Scientist: The target is an SMI1/KNR4 family protein from Thermoactinomycetaceae.

Target sequence: MVEWIKRDKETALEAFSRVEVKIGIRFSQDYKDWVKLYSRPKSGHVHILINDESFHFDDFFDLEEIVDEVEELYAGEEEYKKLGLIVPFGFDSALERYCFYYPQGNENPIIIWFSSDDTLSEIFDGKEFNLNRVKIVRQTFTDFINDLYTRTDD

Starting binder sequence: MTERERYWQDLFDEALEELLASPDPDALYKRLYDMVVEEAGSPEEYASAKAQFREHFKKFKRLR

All structures and outcomes here are computed, by predicting each complex and scoring its interface, rather than measured.

What does P43E, in the binder's third helix, do?

Colleague: The modelled interaction gets stronger. Proline has no stable contact with the target, whereas glutamate lies against target Ile5 and forms a salt bridge with target Arg40. That charge pairing probably explains the gain, and Glu43 is carried forward.

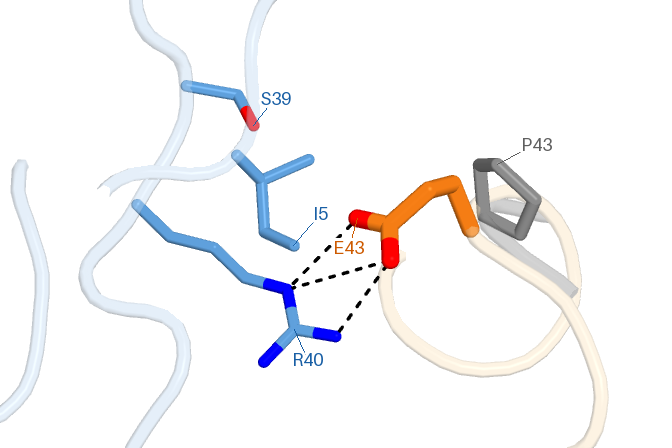
P43E near target Ile5, Ser39 and Arg40, with the old side chain gray, the new one orange and target residues blue. Dashes in these pictures mark polar contacts in a single prediction; a bond that most other predictions lack is treated as absent in the text.

Scientist: And adding Y33W, in the second helix?

Colleague: This mutant is superior by the score, so Trp33 stays. In this comparison, tyrosine touches target Asp58 and Ser93, while tryptophan spans Asp58, Asp59 and Phe91. Its larger ring plausibly covers this surface better.

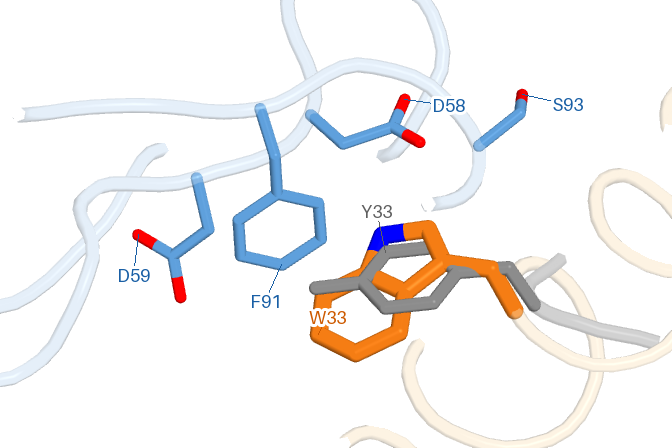
Y33W with target Asp58, Asp59, Phe91 and Ser93.

Scientist: What about K30H in the second helix with F57H in the third?

Colleague: The modelled interaction is weaker than in the best design so far. Both histidines hydrogen-bond to target Ser93, but binder Lys30's salt bridge to target Asp92 disappears. A mostly neutral histidine may be a poor replacement for that charge, though neither substitution is tested alone.

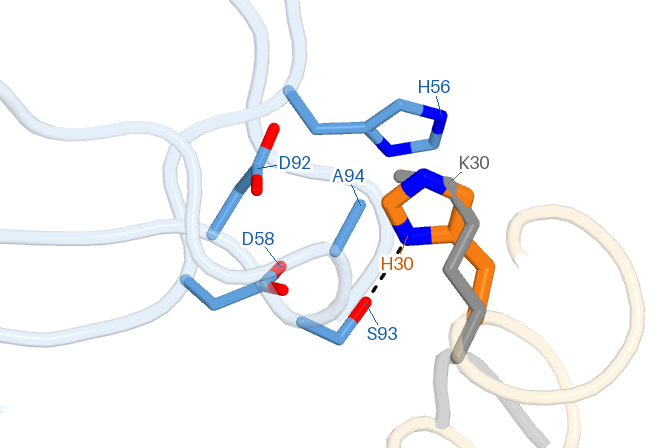
K30H with target His56, Asp58, Asp92 and Ser93.

Scientist: How does V37W, in the second helix, fare?

Colleague: It is far inferior by the score. Valine rests against target Gly44, while tryptophan extends along the target loop from Arg40 to Gly44. Contacts with target His56, Ala94 and Leu95 are lost elsewhere, suggesting that the bulk shifts the binder.

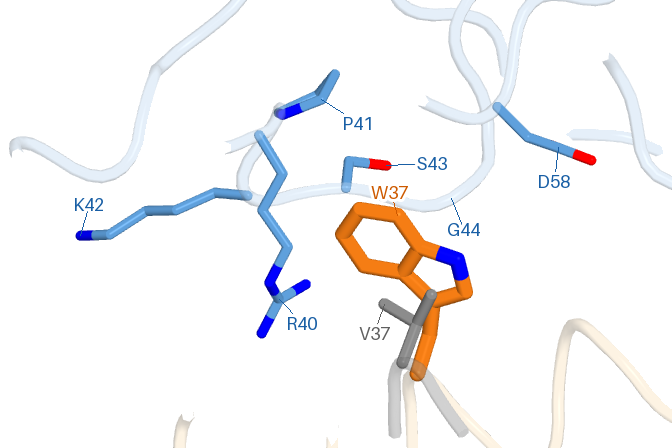
V37W with target Arg40 through Gly44 and Asp58.

Scientist: What happens with E43Q?

Colleague: The modelled interaction becomes much weaker. Glutamine hydrogen-bonds to the backbone of target Lys6 but gives up target Ile5 and the Arg40 salt bridge. Since the two side chains are similar in size, the negative charge seems to be what matters.

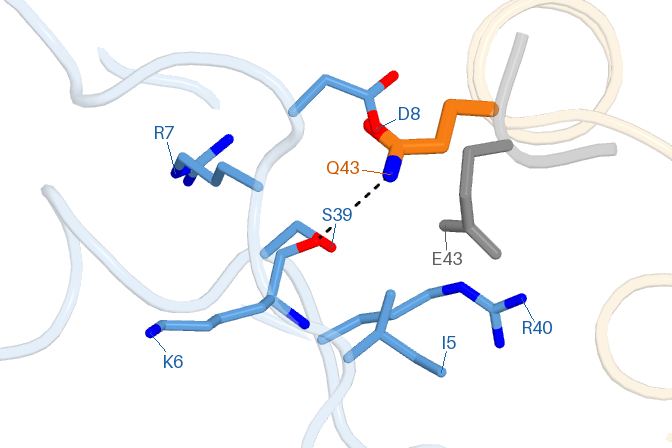
E43Q with target Ile5, Lys6 and Arg40.

Scientist: And Y46W, in the third helix?

Colleague: By the score, it is far inferior. Like tyrosine, tryptophan leans on target Arg40 and hydrogen-bonds to target Asp59. However, binder Glu43 leaves target Ile5 and Arg40 and ends up near the like-charged target Asp8. The larger ring may disturb its neighbour's pairing.

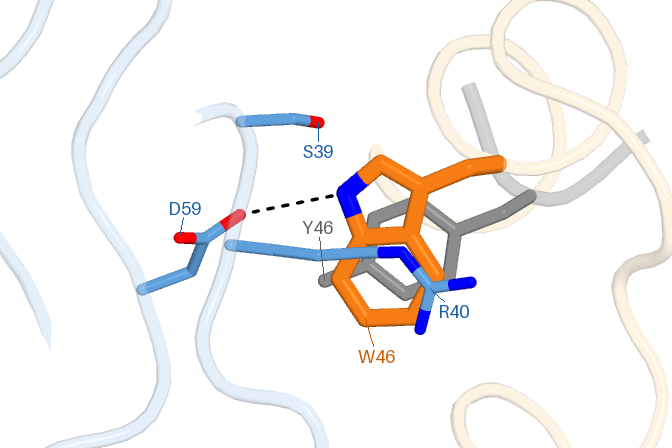
Y46W with target Ser39, Arg40 and Asp59.

Scientist: What about Y46L at the same position?

Colleague: That gives a much weaker modelled interaction. The prediction cannot place leucine reliably, so its contacts are unknown. It lacks the ring and hydroxyl that tyrosine presents to target Arg40 and Asp59, which may be the cost.

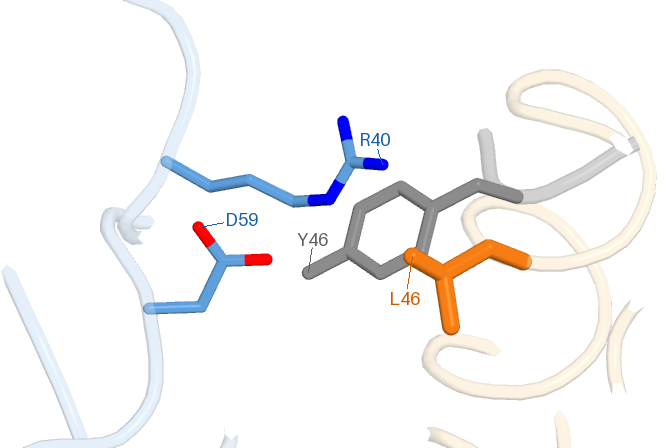
Y46L with target Arg40 and Asp59.

Scientist: What does K50L do, a turn further along?

Colleague: The modelled interaction weakens sharply. Lysine forms salt bridges with target Asp59 and Asp62, hydrogen-bonds to the backbone of Phe60 and touches Phe91. Leucine keeps only the Phe91 contact, so this acidic patch appears to need a positive partner.

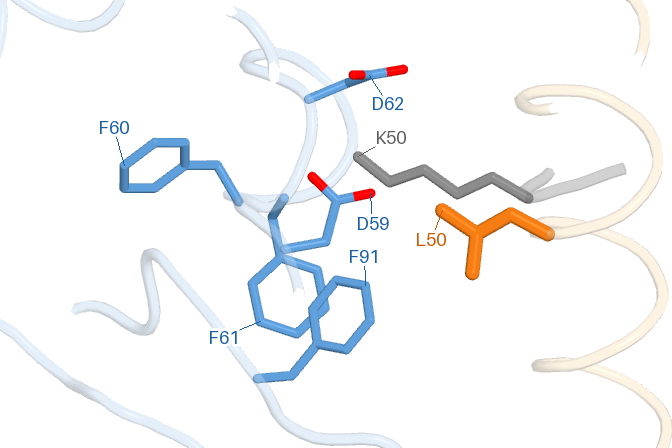
K50L with target Asp59, Phe60, Asp62 and Phe91.

Scientist: How does V37N compare?

Colleague: It is inferior to the best design so far by the score. Asparagine trades valine's contact with target Gly44 for a hydrogen bond to target Arg40. That bond may not repay the cost of taking a polar amide out of water.

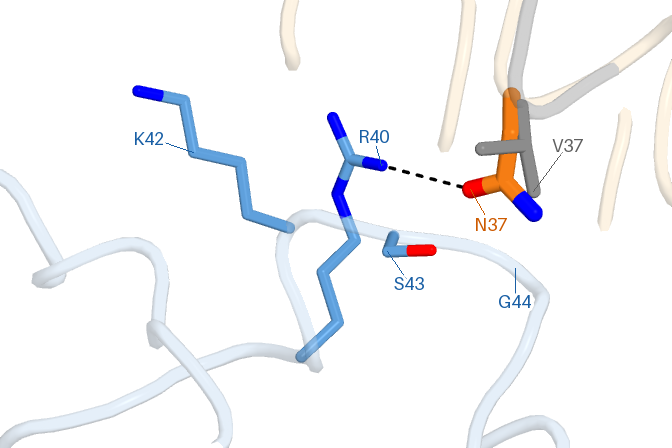
V37N with target Arg40, Lys42, Ser43 and Gly44.

Scientist: And W33F?

Colleague: The modelled interaction gets weaker. Phenylalanine sits against target Asp58 and Ser93, much as tyrosine does, and loses tryptophan's reach to Asp59 and Phe91. With both smaller rings behind tryptophan, ring size is the likely reason.

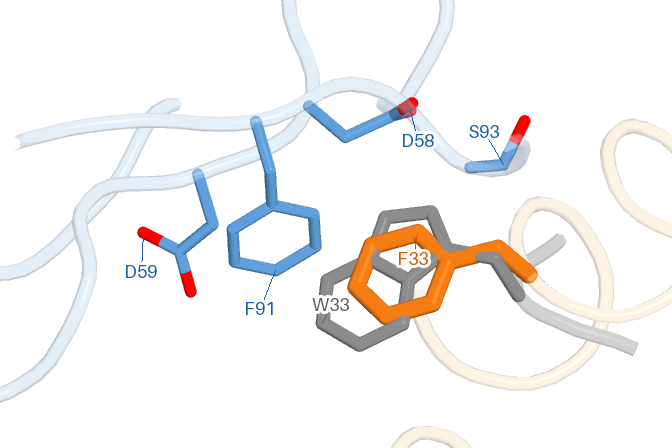
W33F with target Asp58, Asp59, Phe91 and Ser93.

Scientist: What comes of V37E together with R54Q, in the third helix?

Colleague: This mutant is far inferior by the score. Binder Glu37 still touches target Gly44. Binder Gln54 keeps target Phe61 and Phe91 but loses arginine's salt bridges to Glu65 and Glu69. Either that loss or the new charge at binder position 37 could be responsible.

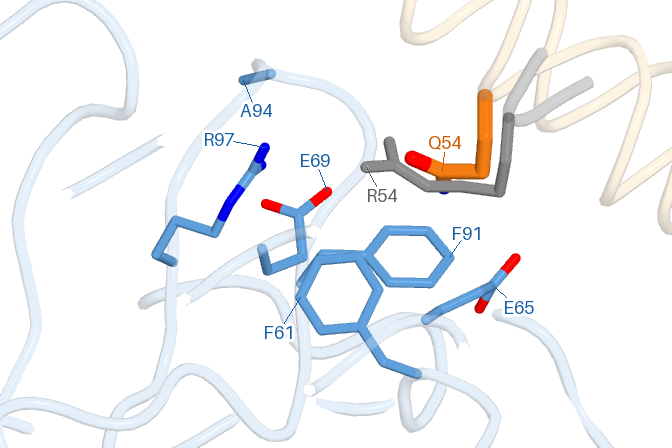
R54Q with target Phe61, Glu65, Glu69 and Phe91.

Scientist: And R54I with F57V?

Colleague: The modelled interaction strengthens, and both substitutions join the best design so far. Binder Ile54 also gives up arginine's salt bridges, but touches target Leu95 as well as Phe61 and Phe91. Binder Val57 keeps phenylalanine's contact with target Leu95 and drops Ala94. Meanwhile, binder Lys50 and Lys58 pick up target Glu65 and Glu69, respectively. The pair may fit this hydrophobic patch better while the lysines satisfy the acids, but neither substitution can be credited alone.

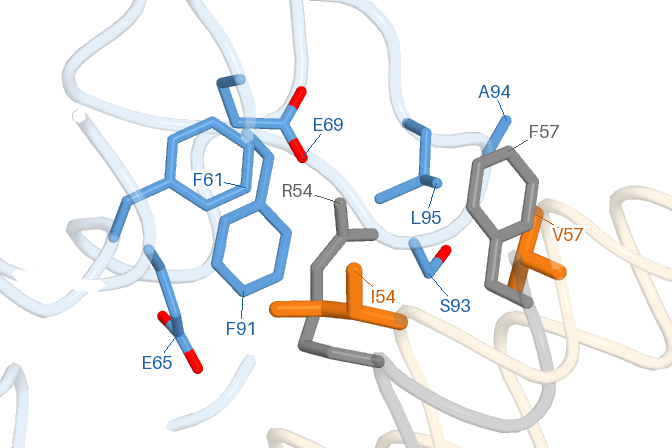
R54I and F57V with target Phe61, Glu65, Glu69, Phe91, Ala94 and Leu95.

Scientist: What does R64K do at the binder's tail?

Colleague: The modelled interaction is essentially unchanged, so Arg64 stays. Lysine loses the salt bridge to target Asp117 and finds no lasting partner, which suggests this terminal pairing contributes little.

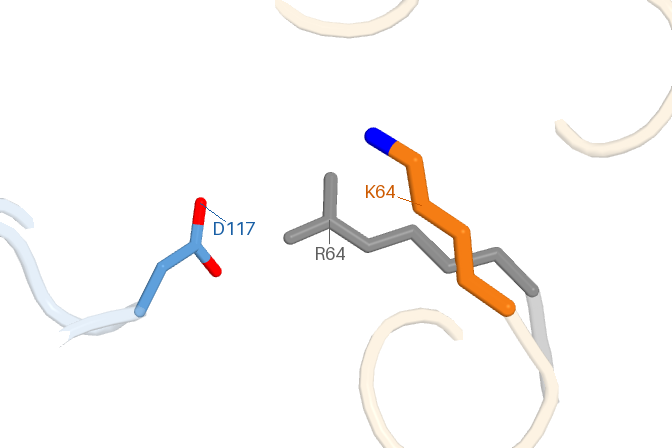
R64K with target Asp117.

Scientist: How about I54F?

Colleague: It is far inferior by the score. Phenylalanine keeps target Phe61 and Leu95 but loses Phe91, and binder Lys58 comes away from target Leu95. Both side chains are hydrophobic, so shape probably decides the fit.

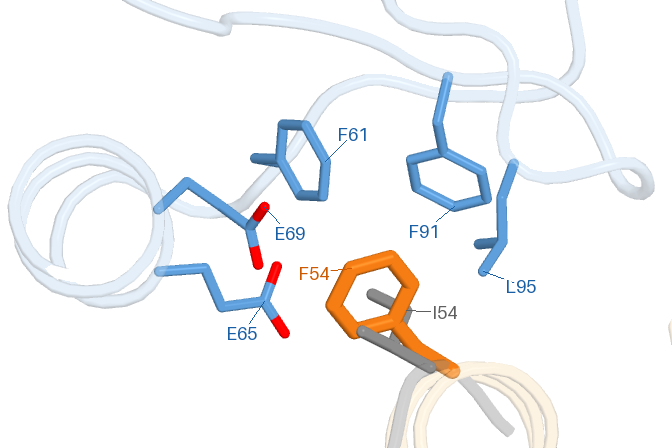
I54F with target Phe61, Phe91 and Leu95.

Scientist: And V37M with F53V, in the third helix?

Colleague: Together they weaken the modelled interaction. Methionine settles against target Ser43 and Gly44, which binder Val37 only grazes, while binder Val53 loses phenylalanine's contact with target Ser93. The added bulk, the missing ring or both could be to blame.

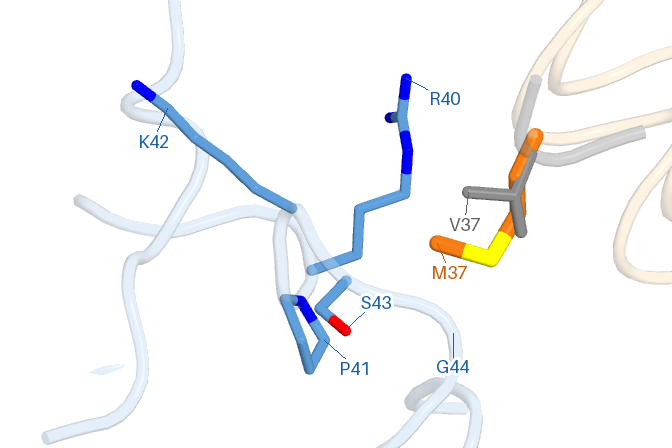
V37M with target Arg40 through Gly44.

Scientist: What happens with K30R?

Colleague: The mutant is superior by the score, and Arg30 is kept. Here lysine pairs with target Asp58 and hydrogen-bonds to the backbone of target Gly44. Arginine retains the salt bridge, exchanges that hydrogen bond for bonds to target His56 and Ser93, and lies against His56. Binder Trp33 also gains a hydrogen bond to target Asp58. Arginine's broad charged group probably links these polar residues more effectively.

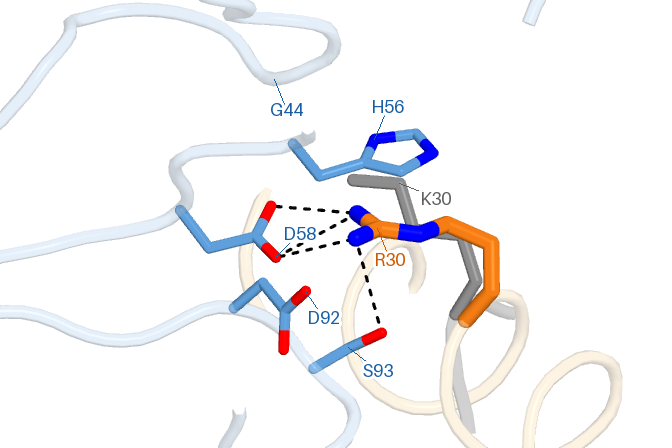
K30R with target Gly44, His56, Asp58 and Ser93.

Scientist: Which design is best overall?

Colleague: The one carrying K30R, Y33W, P43E, R54I and F57V. It is far superior to the start by the score, and its interface is predicted with confidence.

Final binder sequence: MTERERYWQDLFDEALEELLASPDPDALYRRLWDMVVEEAGSEEEYASAKAQFIEHVKKFKRLR

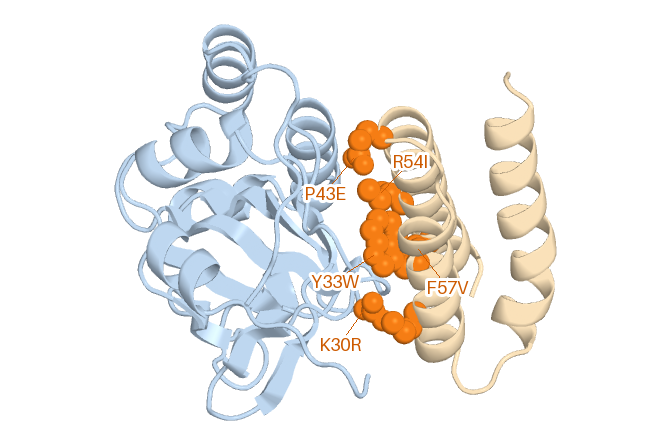
The whole final complex, with the target pale blue, the binder pale orange and side chains that differ from the start as orange spheres.

Scientist: So what does this target want from a binder?

Colleague: The predictions favor matched charges around closely fitted hydrophobic contacts. Binder Arg30 pairs with target Asp58, binder Lys50 with target Asp59 and Asp62, and binder Glu43 with target Arg40. Binder Lys58 and Lys61 meet further acids, though neither is varied here.

For shape, they favor tryptophan at binder position 33, tyrosine at 46 and a small nonpolar valine at 37. Binder Ile54 and Val57, as a pair, suit the target patch of Phe61, Phe91 and Leu95.

They argue against removing the charge at binder position 43 or 50, and possibly 30, against a bulky or polar side chain at 37, and against tryptophan or leucine at 46 and phenylalanine at 54. A side chain that touches more of the target can still weaken the modelled interaction, so it is worth checking what the rest of the interface gives up.